Q: A methionine sits exposed on a strand of this DUF1652 domain-containing protein from Pseudomonas, and a minibinder is meant to cover it.

Target: MHSWKKISLTEGLERSLPGHTVDCVLINGWTATVFVRQPEHESMFCTTGINLAKLADSSSVQQLADEITFEVDMSRNRSAG

Starting binder: PSLAELERRARELLAAVEREKRELFEEVERETRPSPEFLENFRILANYFEIVKKAKSPRFKIHHGRVVRQVMRELVAAHLAAAQ

Co-folded model of the target and the binder:
Amino acid sequence: MHSWKKISLTEGLERSLPGHTVDCVLINGWTATVFVRQPEHESMFCTTGINLAKLADSSSVQQLADEITFEVDMSRNRSAG
Amino acid sequence: PSLAELERRARELLAAVEREKRELFEEVERETRPSPEFLENFRILANYFEIVKKAKSPRFKIHHGRVVRQVMRELVAAHLAAAQ
């Protein structure tokens, strides 16, 4: 189980995405699904197939958080149009 | 598609997801002993589905209803596989 990675990722995303609610669902021992929403908006983002096994340290976790943050920003920009 | 058609599709999809949510949970209870971790993850998805049902936009409902359904299927499938 990769629960420390799930917790670290959630915290990293909350730092990068202030005002968002982040939930991380562990599908199995190494795969996660991340939900990101803004409570005051009809704006939700979901990404699946996240491989926690490749996260070796805090640097790896932060890089993944940055990638997901980029995806959230891209989805918001398309919606905001 | 017209707004009325999108609203109909959204209602039909969300009703289907509600039925499948119940069926998936019942399957887990029947075939396994749900772990605290499974119950927490399923609860997160159920809460997300409630948010989707309360949304106003039918396109939002359709998109996120499909997402919730797929993630529920994945969670349950992984749980059942690990229990066997």

How do they fit together?

A: Every structure and binding effect here is a computed prediction, not a measurement. The binder's second and third helices lie across the target's strands, covering that methionine, Met44, along with Val25, Ile27 and Phe35.

Q: What happens with the binder swaps I51R and P58A?

A: In helix 2, Ile51 rests against target Arg37, while Pro58 in helix 3 has no lasting contact. The candidate ranks far worse and has no reliable placement. Repulsion between arginines is plausible, though losing the proline may also matter.

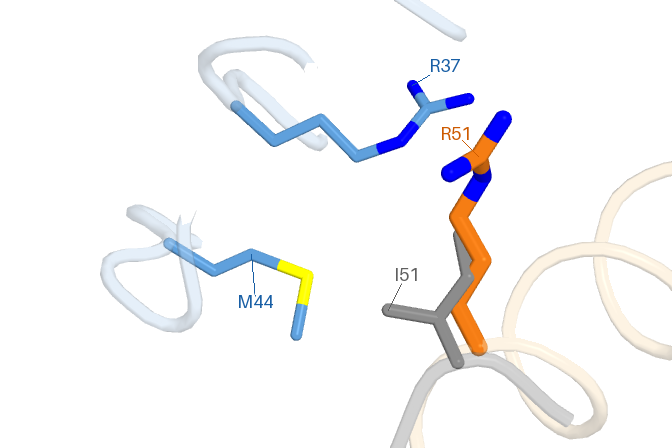
I51R near target Arg37 and Met44, with the old side chain gray, the new one orange and target residues blue. Throughout, dashed lines are the polar contacts of just the one model drawn; the text counts only contacts that most of the models share.

Q: And Y48H with R69L?

A: Tyr48 in helix 2 touches target Phe35 and Met44; Arg69 has no regular partner. This pair outperforms the start in silico and becomes the current lead. His48 keeps Phe35 and hydrogen-bonds to target Asp23, which may help, although Leu69 could contribute without steady contact.

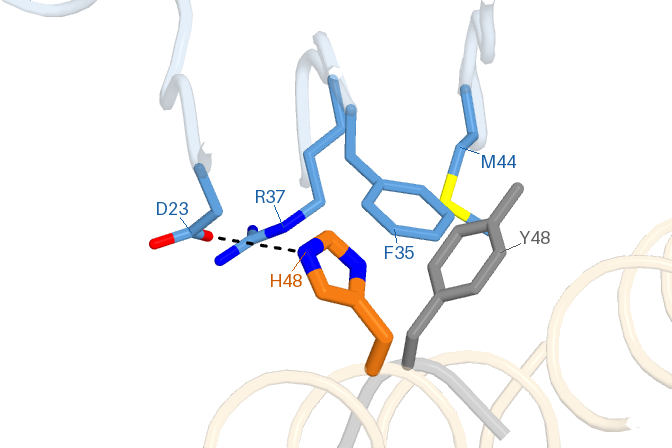
Y48H among target Asp23, Phe35, Arg37 and Met44.

Q: What about N41R and I44K?

A: In helix 2, Asn41 touches target Val25 and Leu26, hydrogen-bonding to the latter's backbone, and Ile44 meets target Asp23 and Val25. Predicted affinity is far lower, with no dependable pose. Long, charged side chains probably fit this strand poorly.

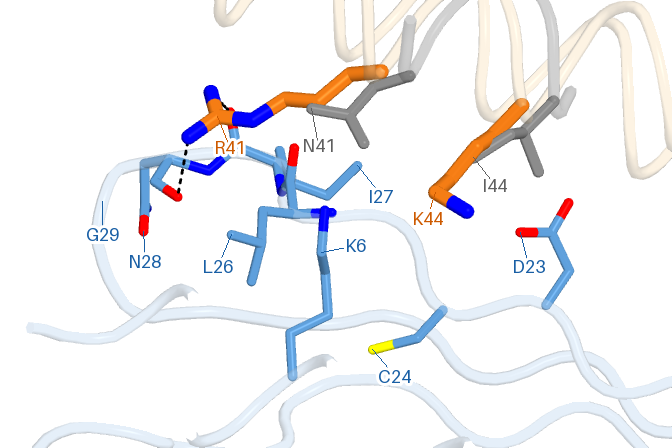
N41R and I44K near target Lys6, Asp23 and Leu26.

Q: How do N41W and H64F fare?

A: Asn41 makes that backbone bond, and His64 in helix 3 touches target Met44. The candidate underperforms badly in silico. Phe64 keeps Met44, while Trp41 contacts target Lys6, Val25 and Leu26 without the bond. Binder Glu40's salt bridge to Lys6 and His48's bond to Asp23 also vanish, so lost polar contacts may be responsible.

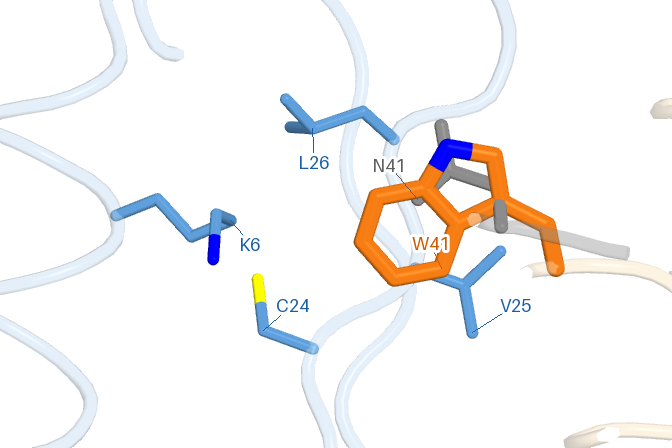
N41W beside target Lys6, Val25 and Leu26.

Q: And H64W alone?

A: His64 touches only target Met44. The swap ranks better and joins the current lead. Trp64 spans target Met44, Phe45 and Cys46, and its broad ring apparently outweighs losing the same Glu40 and His48 polar links.

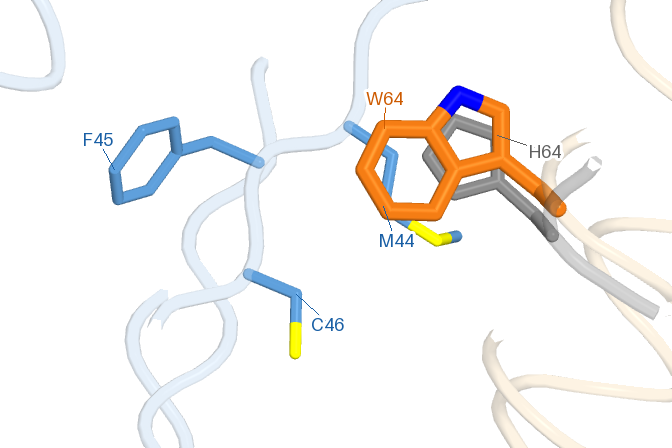
H64W against target Met44, Phe45 and Cys46.

Q: What if N41R comes with I44E?

A: Asn41 and Ile44 share target Val25, with Asn41 bonded to the adjoining backbone. This ranks far worse, and the binder's position is uncertain. Neither charge at binder position 44 works alongside Arg41, which may itself be the problem.

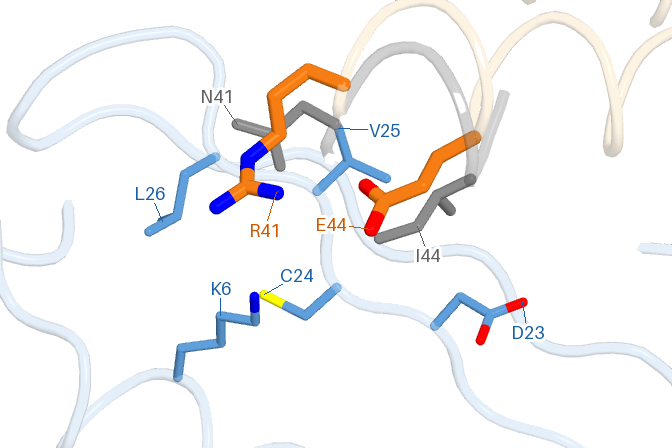
N41R and I44E near target Asp23, Val25 and Leu26.

Q: What do I51V and K56G do?

A: Ile51 meets target Arg37, and Lys56 in the loop has a backbone hydrogen bond to target Glu42. Predicted affinity is lower. Both contacts survive, so they explain little; a smaller side chain or floppier loop might be the cost.

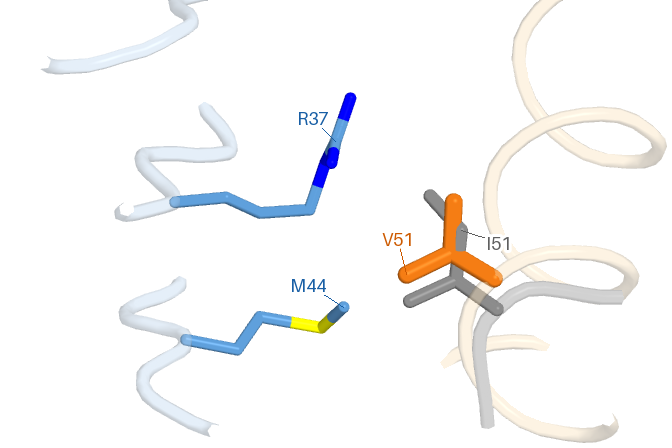
I51V beside target Arg37 and Met44.

Q: How about F60H with L75I?

A: In helix 3, Phe60 covers target Glu42, Ser43 and Met44, and Leu75 meets target Ile27. The pair ranks far worse. His60 holds no steady contact and Ile75 only grazes target Val25 and Ile27, suggesting poorer packing at both ends.

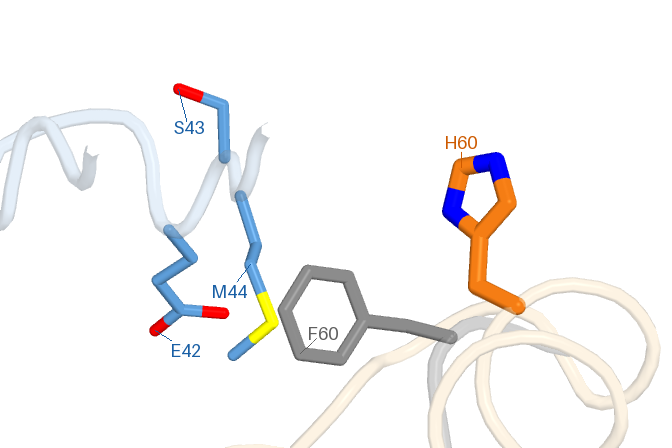
F60H near target Glu42, Ser43 and Met44.

Q: And F60I with V71R?

A: Phe60 covers that same patch, and Val71, further along helix 3, sits on target Thr33. The candidate underperforms heavily in silico, leaving no trustworthy arrangement. Losing the ring or burying a charge could each be responsible.

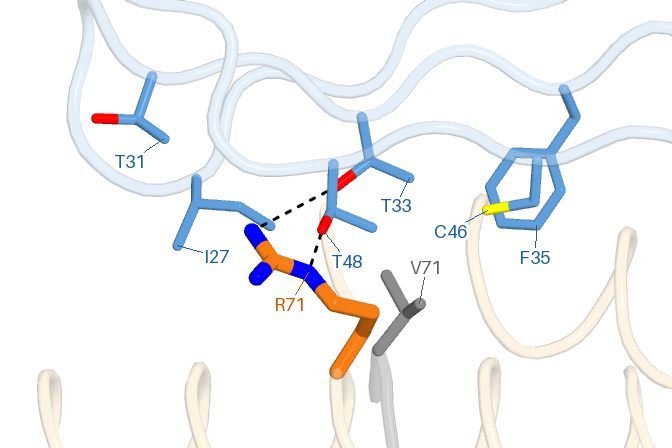
V71R near target Ile27, Thr33 and Phe35.

Q: What comes of L45F and A78I?

A: Leu45 in helix 2 touches target Val25 and Phe35; Ala78 in helix 3 touches target Ile27. Predicted affinity is much lower. Binder Phe45 adds target Ile27 and Thr33, and Ile78 adds target Asn28, but binder Asn41 and His48 lose some packing. The bulk may displace helix 2.

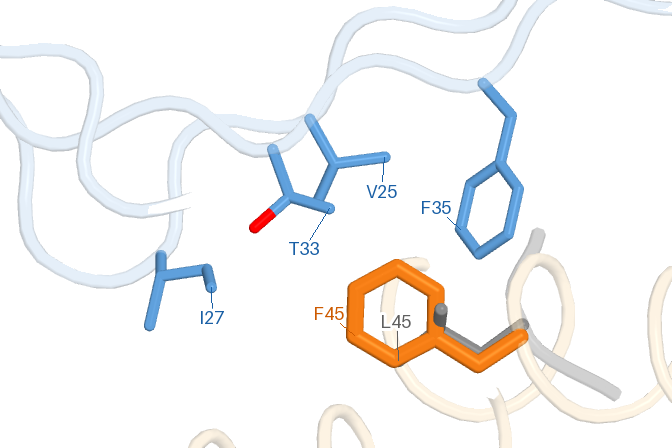
L45F among target Val25, Ile27, Thr33 and Phe35.

Q: What does F60R do by itself?

A: Phe60 lies across target Glu42, Ser43 and Met44. The swap ranks far worse. Arg60 merely brushes the first two, and binder Ala55 and Ser57 lose Glu42. Despite its acidic residue, this patch seems to prefer a nonpolar ring to a positive charge.

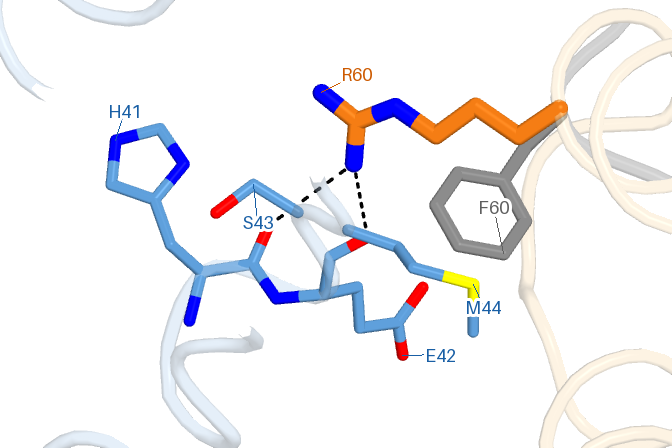
F60R near target Glu42, Ser43 and Met44.

Q: And H48Y with A78N?

A: His48 now touches target Asp23, Phe35 and Met44, and Ala78 meets target Ile27. Predicted affinity is higher, making this the current lead. Tyr48 keeps those partners, adds target Arg37 and hydrogen-bonds to Asp23. Asn78 keeps Ile27 and bonds to target Asn28. Either swap could supply the gain.

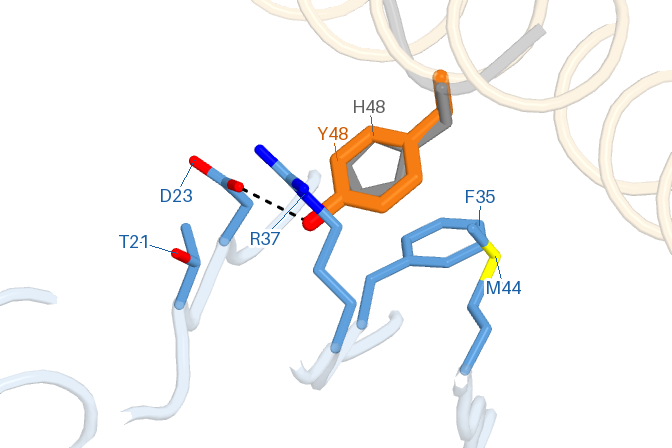
H48Y among target Asp23, Phe35, Arg37 and Met44.

Q: How do Y48W and E74W compare?

A: Tyr48 holds the contacts just described, and Glu74 in helix 3 leans on target Ile27. The candidate underperforms in silico. Trp48 retains tyrosine's contacts and adds target Val36, while Trp74 moves to target Thr48. Binder Asn78 loses its hydrogen bond, perhaps because the larger rings shift the fit.

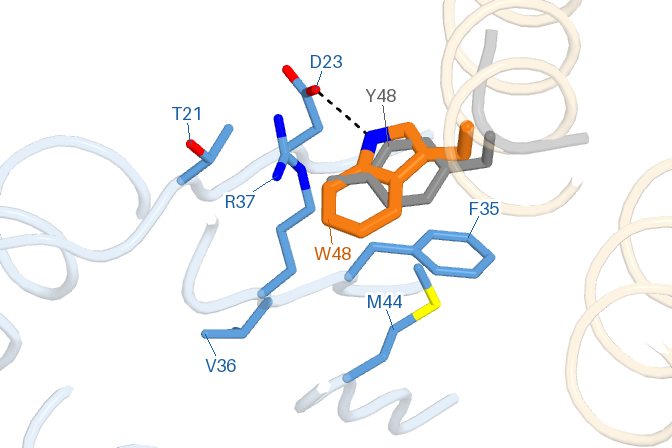
Y48W among target Asp23, Phe35, Val36 and Arg37.

Q: What about W64V and V67T?

A: Trp64 spans target Met44 through Cys46, and nearby Val67 also touches Cys46. This ranks far worse. Val64 reaches only Met44, while Thr67 keeps Cys46. Reduced coverage is a likely cause, possibly compounded by threonine's polarity.

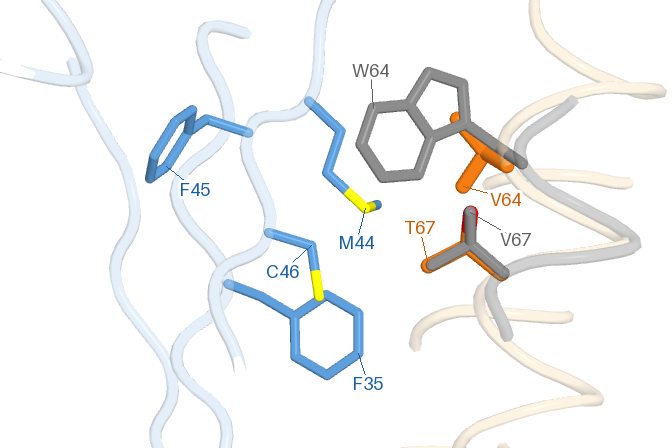
W64V and V67T beside target Met44, Phe45 and Cys46.

Q: And Y48A with W64L?

A: Both original rings touch target Met44, with Tyr48 also bonding to target Asp23. Predicted affinity is lower. Ala48 retains only target Phe35 and Met44, and Leu64 only Met44, so the smaller side chains probably leave the surface underfilled.

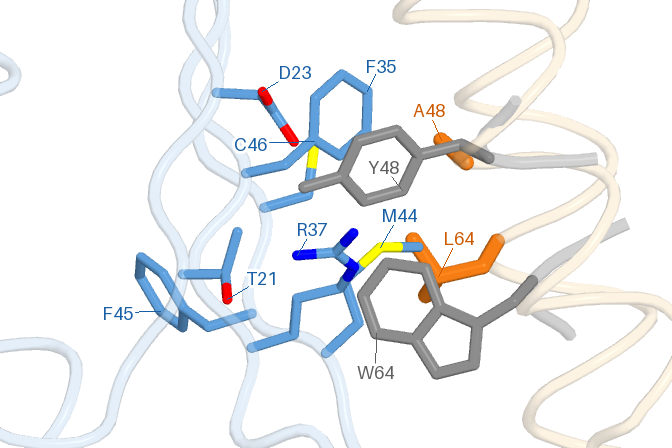
Y48A and W64L near target Asp23, Phe35 and Met44.

Q: Where do F60I and V71M land?

A: Phe60 covers target Glu42 through Met44, and Val71 meets target Thr33. The candidate ranks far worse. Met71 adds target Thr48, but Ile60 keeps only Glu42, suggesting that hydrophobicity alone cannot replace the ring's shape.

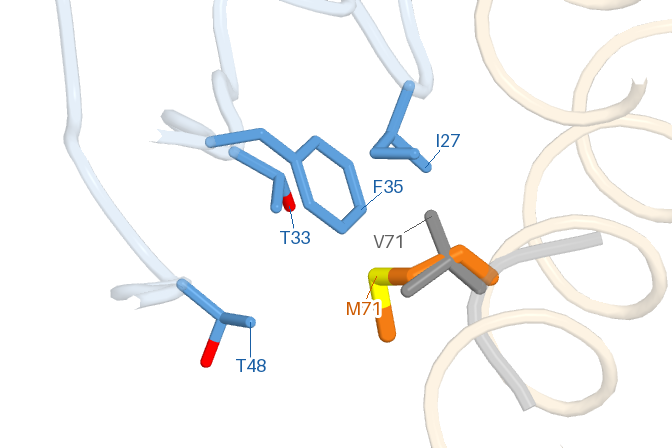
V71M near target Thr33, Phe35 and Thr48.

Q: What about Y48F alone?

A: Tyr48 bonds to target Asp23 and touches target Phe35, Arg37 and Met44. Predicted affinity is far lower. Phe48 loses the bond and Met44, and binder Asn78's bond goes too. The hydroxyl appears to position this ring, though the contacts don't explain why the alanine candidate suffers less.

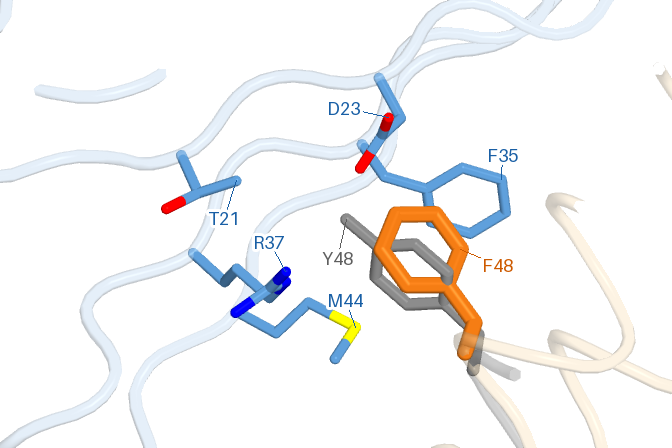
Y48F among target Asp23, Phe35, Arg37 and Met44.

Q: And F60D with L75W?

A: Phe60 rests on the patch around target Ser43, and Leu75 on target Ile27. The pair underperforms in silico. Trp75 keeps Ile27, while Asp60 finds no stable partner, probably costing packing. Binder Lys56 trades its backbone bond for a salt bridge with target Glu42, which might soften the loss.

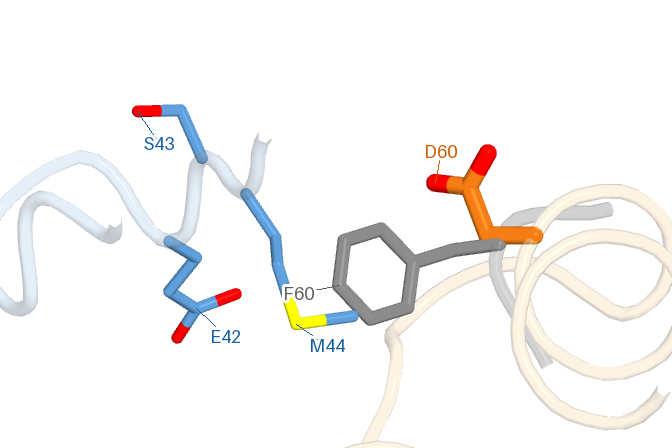
F60D near target Glu42, Ser43 and Met44.

Q: Which design ranks best overall?

A: The one carrying H64W, R69L and A78N, with tyrosine back at position 48. It ranks far better than the start, and its interface is predicted with confidence.

Its sequence: PSLAELERRARELLAAVEREKRELFEEVERETRPSPEFLENFRILANYFEIVKKAKSPRFKIHWGRVVLQVMRELVANHLAAAQ

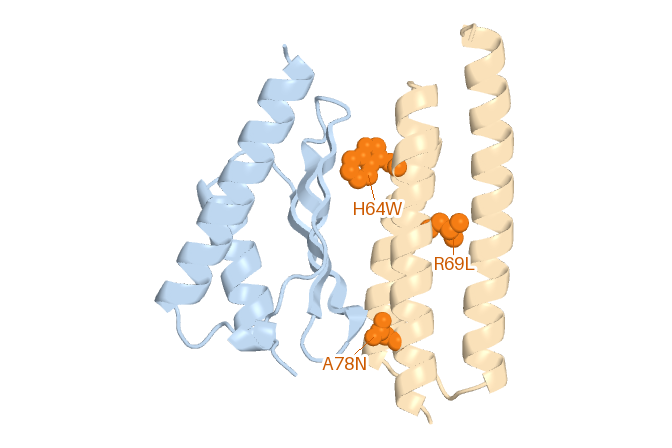
The whole complex, with the target pale blue, the binder pale orange and side chains that differ from the start as orange spheres.

Q: So what does this target want from a binder?

A: The predictions favor three binder rings around target Met44: phenylalanine at 60, tryptophan at 64, and tyrosine at 48, where a hydrogen-bond donor can reach target Asp23. Single swaps support each. Paired swaps suggest, less firmly, keeping Asn41 and Asn78 for hydrogen bonds, and aliphatic side chains at binder positions 44, 45, 51, 67, 71 and 75.

The predictions disfavor new charges on this face, smaller side chains at 60 and 64, and added bulk elsewhere that makes new contacts while disturbing existing ones.